Reading a nanobody interface on a NIPSNAP family protein

The target is a bacterial protein of the NIPSNAP family, possibly one domain of it. Its site combines an exposed strand, the loop leading into it, and charged residues on nearby helices.

Target sequence: MTAMSERIFELRTYVTNPGKLAALHRRFREHTLGLFERHGMEVVGFFTPTEGPDAERTLIYLLAFPDRATADQAWQNFRTDPDWIKAKDESEVDGPLMERIESQFLDPTDYSPVR

Starting nanobody: QVQLVESGGGLVQAGGSLRLSCAASGFTVSNNEIRWYRQAPGKEREWVAAINPGKGKTYYADSVKGRFTISRDNAKNTVYLQMNSLKPEDTAVYYCNVIRYDPSGRVRTYWGQGTQVTVSA

A model of the two together, with the target as the first chain:
């Protein structure tokens, strides 16, 4: 019997150090998106808050994976990719971009148009 | 369980020195980037210094370069911030933080409770 599994999603919230959001956007455009594609990490969307105390320093994005084991392996491959390590090091010559990062894994509901 | 505990804050005259400690448990400081932040009343929290894993390359905000030194003692699993030539504008609550993947593969940010530094004129 062939069964279709629902995908799992990961919501990631990045809050930069003050004044570093533009550099984070540049790293995503120039490096991170290509690395996500290389490692099979499907992007659902990238967003910035329209309001709130940290809106000017925040990037929120949603990824999709076939399952949790695949997500864990993809992130491990991403973290150890020499091109990622180089991109991170170059973007952070004046110190870290990120003040904080949070992630949450999500199952879609049966009424979600994205599943 | 990951925990960070800052200590060593206090009241000091301008020109004086303090050493802050960030004692870590639940992870090894030499395998992680550890950062110091500070927050003055009515201001946003700002990054101060960081020490990278492994070889321990250090980084400083321009406002503290030449005056502050971040270091670590791996045997005590503790990161330090040596603050020299203190100025009233250094008055703040000082925090350490770390961004880590937990055992489940989820990225989390951990903060200490902070330690108050007050620099009098």
């Amino acid at each position: 019997m062939t069964a279709m599994s629902e995908r799992i999603f990961e919501l990631r919230t990045y809050v930069t150090n003050p004044g570093k959001l533009a550099a984070l956007h540049r790293r995503f455009r120039e490096h991170t998106l290509g690395l996500f594609e290389r490692h099979g990490m499907e992007v659902v969307g990238f967003f910035t808050p329209t309001e709130g105390p940290d809106a000017e320093r925040t990037l929120i994005y949603l990824l999709a994976f076939p399952d949790r084991a695949t997500a864990d392996q993809a992130w491990q491959n991403f973290r150890t990719d020499p091109d990622w390590i180089k991109a991170k090091d170059e973007s952070e010559v004046d110190g870290p971009l990120m003040e904080r990062i949070e992630s949450q894994f999500l199952d879609p509901t049966d009424y979600s148009p994205v599943r | 369980q990951v925990q960070l505990v800052e200590s060593g804050g206090g009241l000091v005259q301008a020109g004086g020195s303090l050493r802050l400690s960030c004692a870590a448990s639940g992870f090894t400081v030499s395998n992680n980037e550890i950062r110091w932040y500070r927050q003055a009343p009515g201001k946003e929290r700002e990054w101060v210094a960081a020490i990278n894993p492994g070889k321990g390359k250090t980084y400083y905000a321009d406002s503290v370069k030449g005056r502050f030194t971040i270091s670590r003692d791996n045997a005590k699993n503790t990161v330090y911030l040596q603050m020299n030539s203190l100025k009233p504008e250094d008055t703040a609550v000082y925090y350490c933080n770390v961004i880590r993947y937990d055992p489940s593969g989820r990225v989390r940010t951990y903060w200490g409770q902070g330690t108050q530094v007050t620099v009098s004129a």

Numbering runs sequentially along each chain, without an antibody scheme. The target's strand spans E99 to F105, and its loop V93 to M98. Every structure and binding effect here is a model's prediction, not an experimental finding. Each round mutates the template, the best nanobody so far.

1. What does A50R+N97R+Y101E do to the starting design? Prediction: it comes out far behind, with no reliable pose. In the template, CDR2's A50 rests on target P96, while CDR3's N97 hydrogen-bonds to the target E99 backbone and Y101 lies against target R79. Two long arginines may crowd places suited to short side chains, though no mutation is isolated.

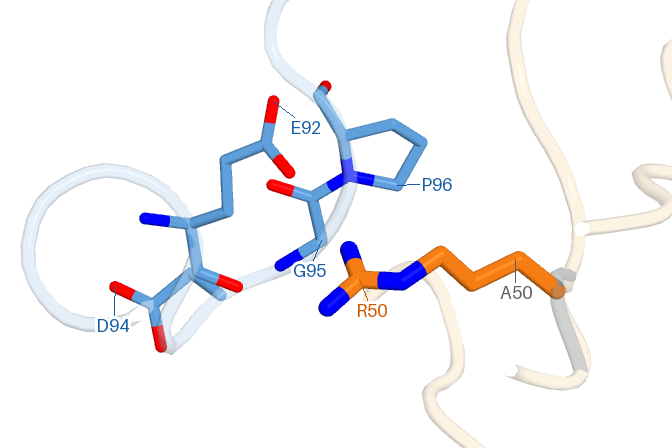
A50R (old side chain gray, new orange) near target G95 and P96 (blue), laid onto the template's pose. In every panel, a dashed line is a polar contact in that particular model; the discussion ignores those that don't recur across predictions.

2. How does Y59N+I99F+R106H fare? Prediction: it is far inferior by the score. In CDR2, N59 trades packing on target V93 and G95 for hydrogen bonds to the target's backbone. In CDR3, F99 touches more of the strand and H106 stays against target F105. However, binder R35 loses its bond to the target M98 backbone and A50 leaves target P96, so the new contacts may reflect a less favorable seating.

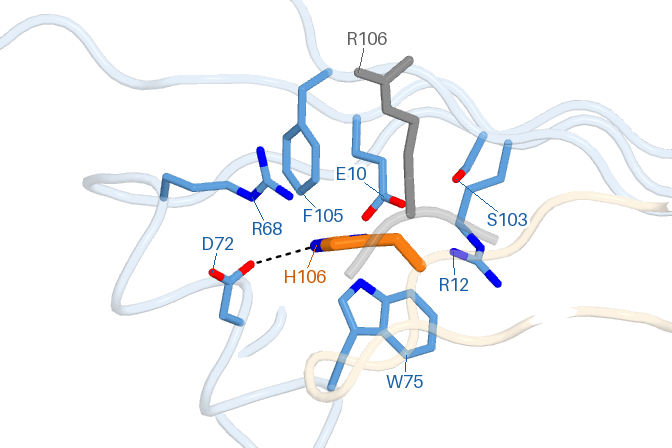
R106H with target R68, S103 and F105.

3. What about E33L alone, in CDR1? Prediction: the variant falls far behind and has no dependable pose. Binder E33 sits near target E92, so removing its charge might be expected to relieve repulsion. The contacts do not explain the loss; perhaps leucine suits this polar spot poorly.

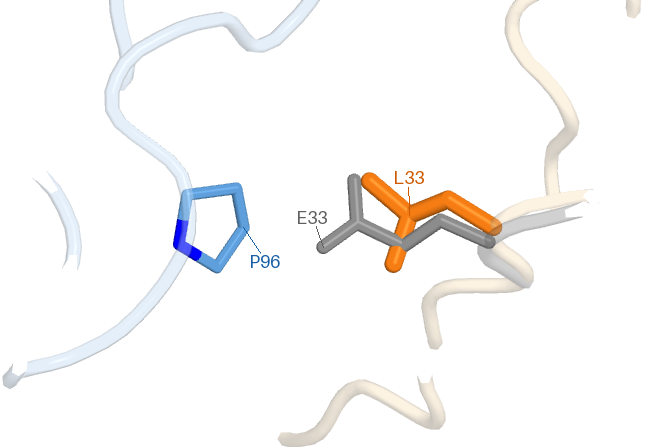
E33L near target P96, laid onto the template's pose.

4. And E33L+I99D+V107N? Prediction: by the score it is far inferior, with its placement uncertain. Binder I99 and V107 both pack on target I101, and polar replacements would weaken that hydrophobic cover. E33L is costly alone, so their share is unknown.

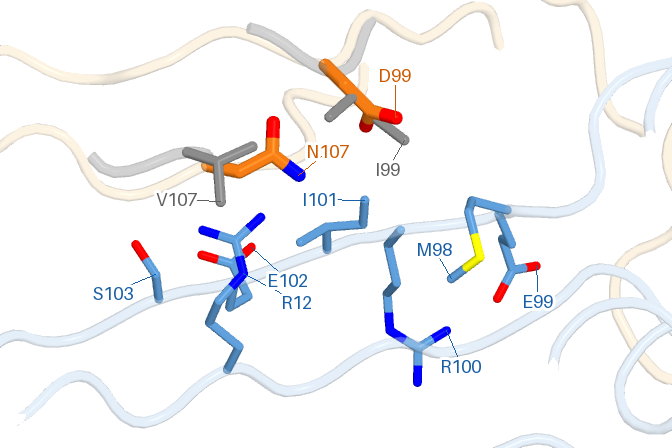
V107N and I99D along target R100 to S103, laid onto the template's pose.

5. Where does Y59F+N97R+S104W land? Prediction: far behind, without a trustworthy pose. F59 keeps the ring that meets the target loop, but R97 replaces an amide bonded to the target E99 backbone, and W104 adds bulk where CDR3's backbone meets target R68. N97R also appears in round 1, making it a suspect without proving it responsible.

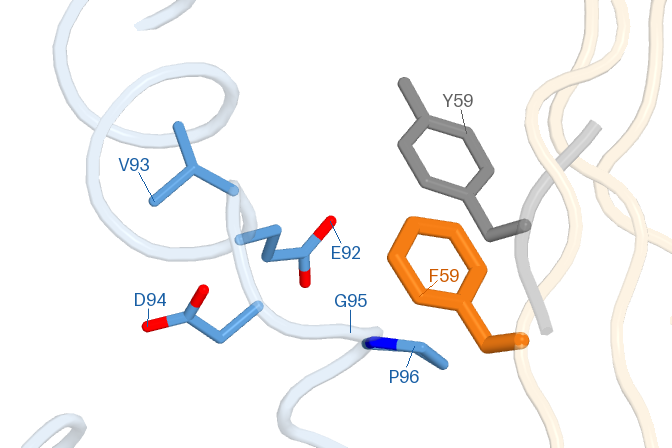
Y59F beside target V93, G95 and P96.

6. What follows from Y59N+V107I+T109I? Prediction: a far inferior design by the score, lacking a settled pose. In the template, binder V107 and T109 pair backbone to backbone with target S103 and I101, as strands do in a sheet. Isoleucine suits strands, but it adds bulk and lacks threonine's hydroxyl; losing binder Y59's ring may also contribute.

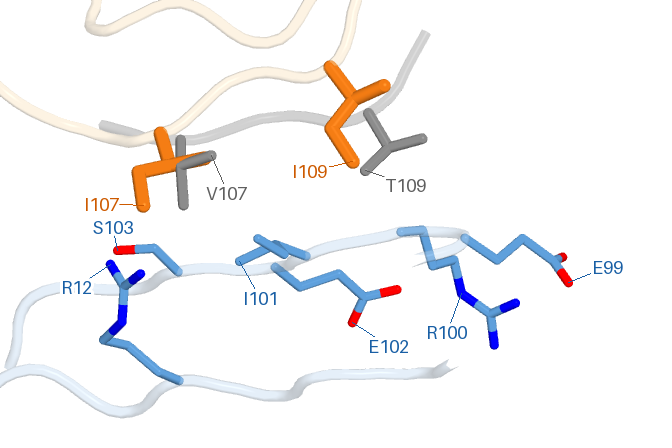
V107I and T109I along target R100 to S103.

7. How much does I99V matter? Prediction: it puts the design far behind, and no convincing pose emerges. Binder I99 packs on target R100 and I101, and valine is just one carbon smaller. Because this mutation stands alone, it suggests that the contact depends on a close fit as well as hydrophobicity.

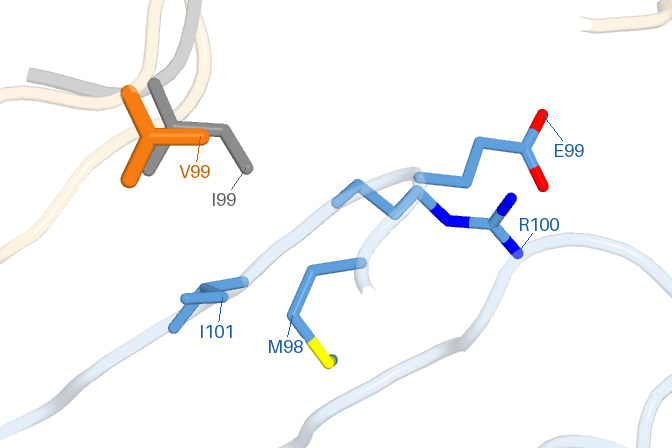
I99V beside target R100 and I101.

8. What happens with Y59A+Y101D+R106D? Prediction: it comes out about level. Binder D101 forms a salt bridge with target R79, and D106 exchanges packing on target F105 for a bridge with target R68. Meanwhile A59 only grazes target G95, and framework E44 loses its bridge to target R57. Acids suit these arginines, but gains and losses may cancel.

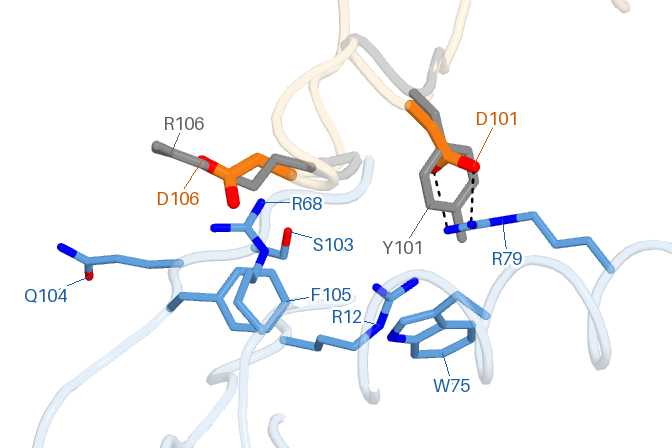
R106D and Y101D with target R68, R79 and F105.

9. How does E33P+Y59R+I99V compare? Prediction: it is far inferior by the score and cannot be placed confidently. I99V already weakens the predicted binding alone, plausibly by loosening the fit against target I101. Proline's constraint on CDR1 and arginine's charge beside the target loop cannot be judged separately.

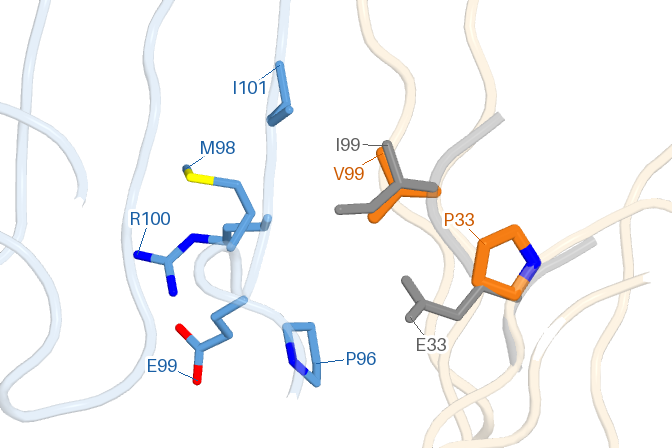
I99V and E33P with target P96, R100 and I101, laid onto the template's pose.

10. What does Y101W bring? Prediction: the score is essentially unchanged. Tryptophan lies against target R79 as tyrosine does, and either ring suits arginine's flat, charged end. Binder E44's bridge to target R57 and one bond from V107 to target S103 disappear, so neither seems essential.

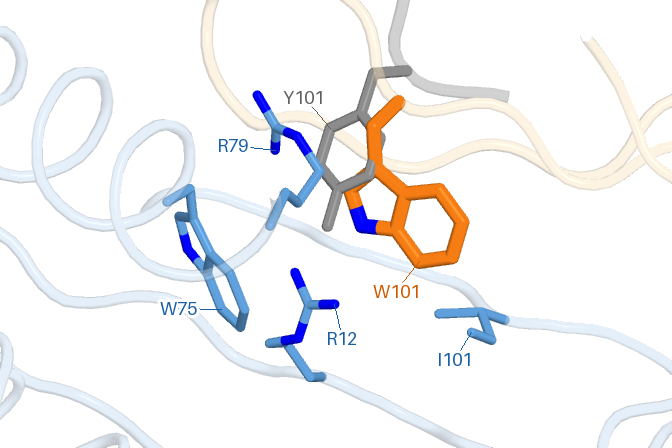
Y101W with target W75 and R79.

11. What about G105N, in CDR3? Prediction: it comes out ahead and becomes the template. Glycine scarcely reaches target R68 and D72, whereas asparagine packs on D72 and hydrogen-bonds to it. Binder I99 also gains contact with target M98. The gain belongs to this one mutation, probably because an amide is a good donor to the helix's carboxylate.

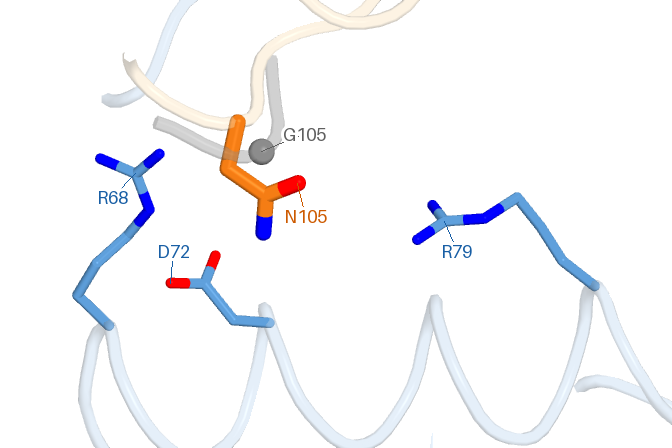
G105N with target R68, D72 and R79.

12. How does N97A+Y101M+T109G do on this template? Prediction: it trails far behind, with no reliable pose. The replaced residues hydrogen-bond to the target's E99 backbone, R79 and I101 backbone, respectively. None of the replacements has an equivalent polar side chain, and glycine may also loosen the paired strand.

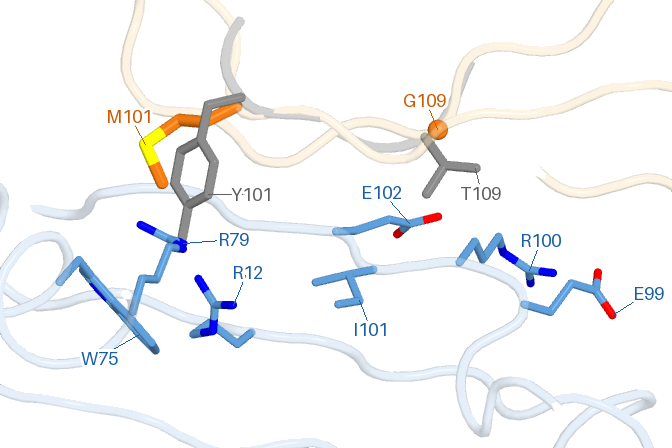
Y101M and T109G with target R79, R100 and I101.

13. And I99D+Y101F+V107T? Prediction: the score marks it far inferior, and its pose is unresolved. Aspartate puts a charge where binder I99 packs on target M98, R100 and I101. T107 adds polarity beside target I101, and F101 lacks the hydroxyl available to target R79. I99D is a plausible culprit, though never tested alone.

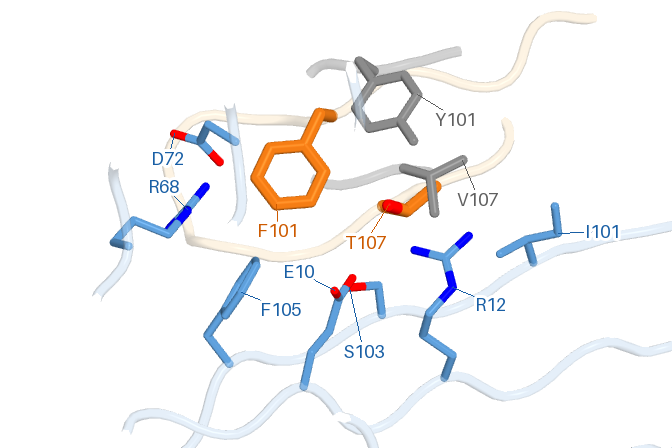
V107T and Y101F with target R12, I101 and S103.

14. What does P103S+S104R+R108T change in CDR3? Prediction: the design stays about even. Binder position 103 has no lasting target contact either way. R104 keeps the backbone bond to target R68 but brings like charges together, while T108 gains a hydrogen bond to target E102. These effects may offset each other.

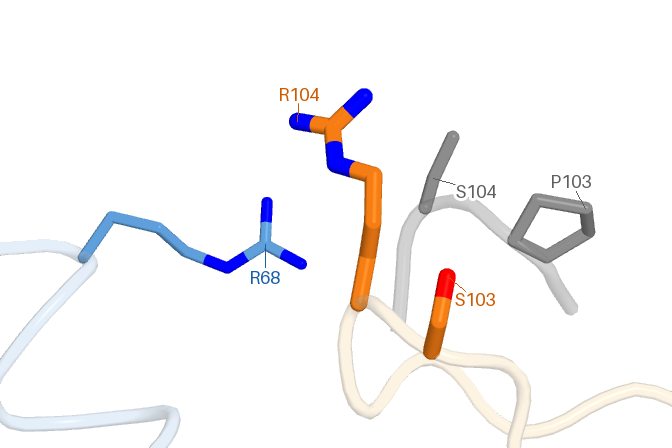
S104R and P103S near target R68.

15. Where does N105L+V107I+R108F stand? Prediction: far behind the template. Leucine cannot reproduce binder N105's bond to target D72, and F108 finds no stable partner. I107 still packs on target I101 but loses its backbone pairing with target S103. Binder N97, Y101 and R106 lose contacts too, suggesting that much of CDR3 is disturbed.

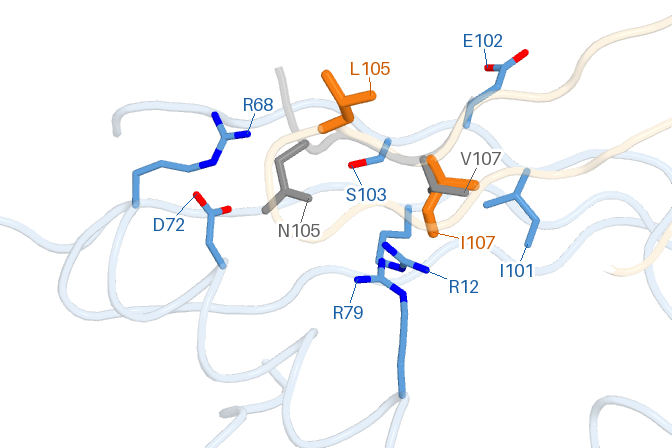
V107I and N105L with target D72, I101 and S103.

16. What comes of R35K+Y59L+T109M? Prediction: it is far inferior by the score, with no dependable pose. In the template, CDR1's R35 packs on target P96 and bonds to the target M98 backbone, Y59 covers target V93 to G95, and T109 bonds to the target I101 backbone. Lysine keeps the charge, whereas methionine drops threonine's hydroxyl and branching, which may matter more.

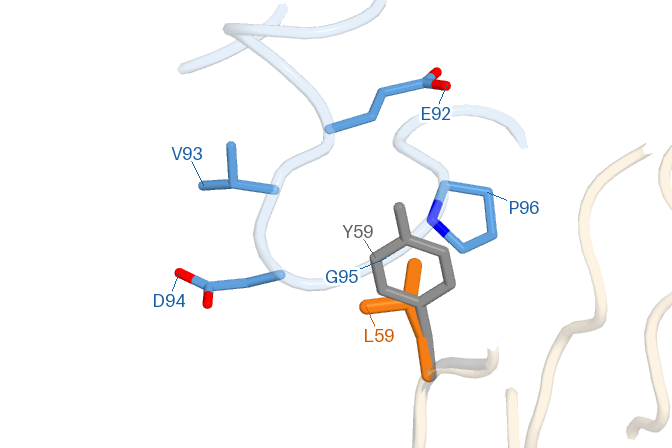
Y59L beside target V93 to P96, laid onto the template's pose.

17. How does N32Y+R100A+R108T fare? Prediction: it comes out ahead, and all three mutations enter the template. T108 hydrogen-bonds to target E102, which arginine hardly touches, although binder N105 loses its packing on target D72. Binder positions 32 and 100 make no lasting target contact. The new bond may help, but it also forms in round 14 without a net gain, so the credit stays shared.

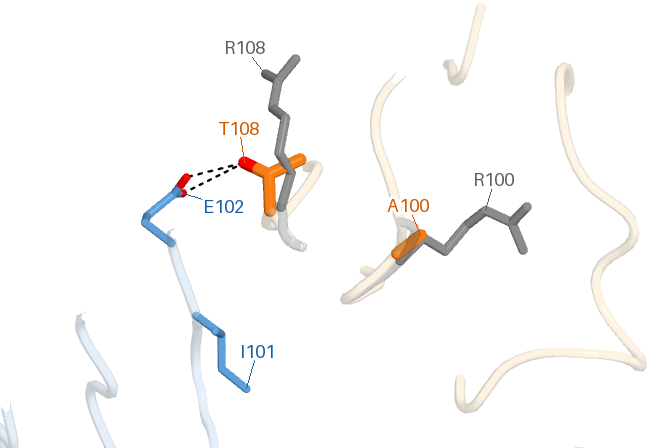
R108T and R100A with target I101 and E102.

18. What about V29I+N31P+K55G, in CDR1 and CDR2? Prediction: it is superior by the score and takes over as template. None of these positions touches the target steadily, before or after. Elsewhere, binder K57 gains a salt bridge with target D89, T109 gains a backbone bond to target E102, and E44 is no longer near the like-charged target E56. The mutations may act indirectly, by shaping the loops.

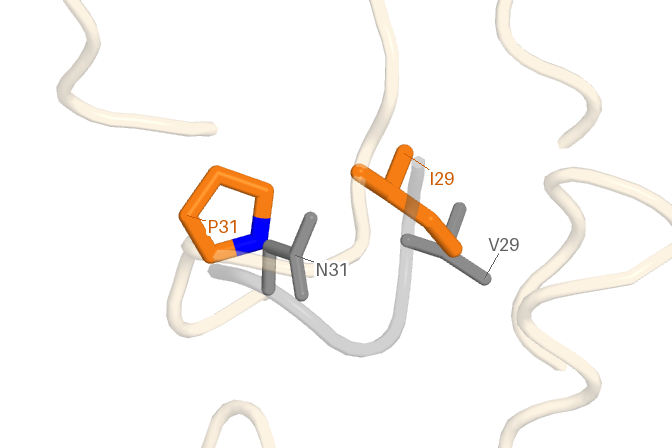
V29I and N31P, with no target residue close enough to draw.

19. What does R35K+Y59R+R106K do? Prediction: it draws about level, and the template stays. K35 preserves arginine's contacts with target P96 and M98. R59 leaves target G95 but forms a salt bridge with target D89 and bonds to the target's backbone. K106 shifts from target F105 to S103. These look like even exchanges, so R35K and Y59R need not be harmful in themselves.

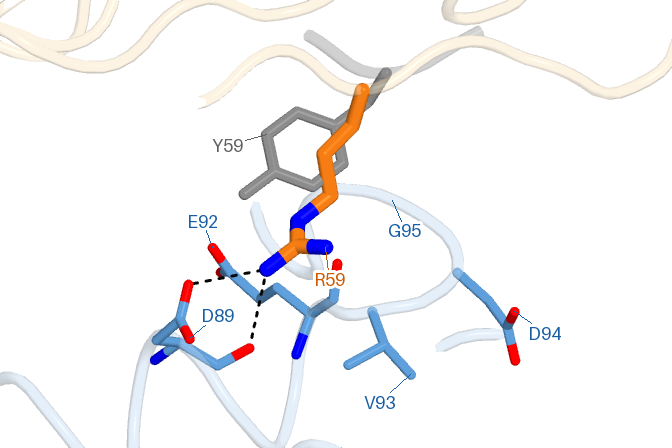
Y59R with target D89, E92 and V93.

The best design is round 18's, carrying V29I+N31P+N32Y+K55G+R100A+G105N+R108T. It comes out far ahead of the start in the prediction, with a confidently modelled interface.

Final sequence: QVQLVESGGGLVQAGGSLRLSCAASGFTISPYEIRWYRQAPGKEREWVAAINPGGGKTYYADSVKGRFTISRDNAKNTVYLQMNSLKPEDTAVYYCNVIAYDPSNRVTTYWGQGTQVTVSA

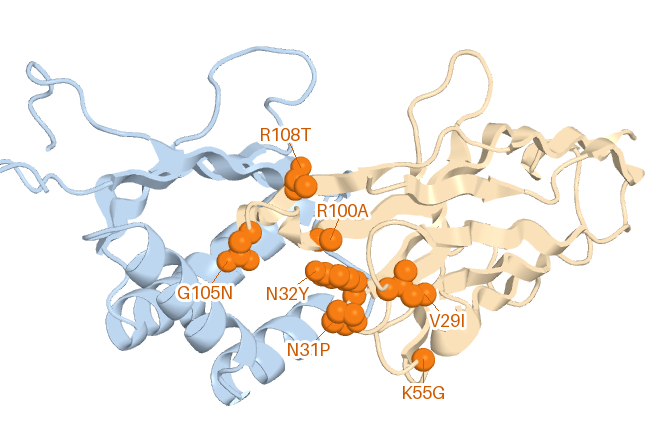
The final complex, target pale blue and binder pale orange, with side chains that differ from the start as orange spheres.

The predictions favor a CDR3 that pairs with the target's strand. On the binder, that means I99 and V107 against target I101, T109 along the strand's backbone, a short amide at 97, and a hydroxyl at 108 for target E102. They also favor asparagine at binder 105 for target D72.

Around the target's G95 and P96, the favored design keeps binder W47, a small A50 and a long basic residue at 35, while framework Y37 and W111 pack on target E99. Binder K57 supplies a positive partner for target D89. Binder positions 59, 101 and 106 accept varied chemistry in some combinations.

The clearest mutations to avoid are I99V and E33L, each heavily penalized alone. With less certainty, the predictions also disfavor arginine at binder 97, aspartate at 99, and replacing V107 or T109.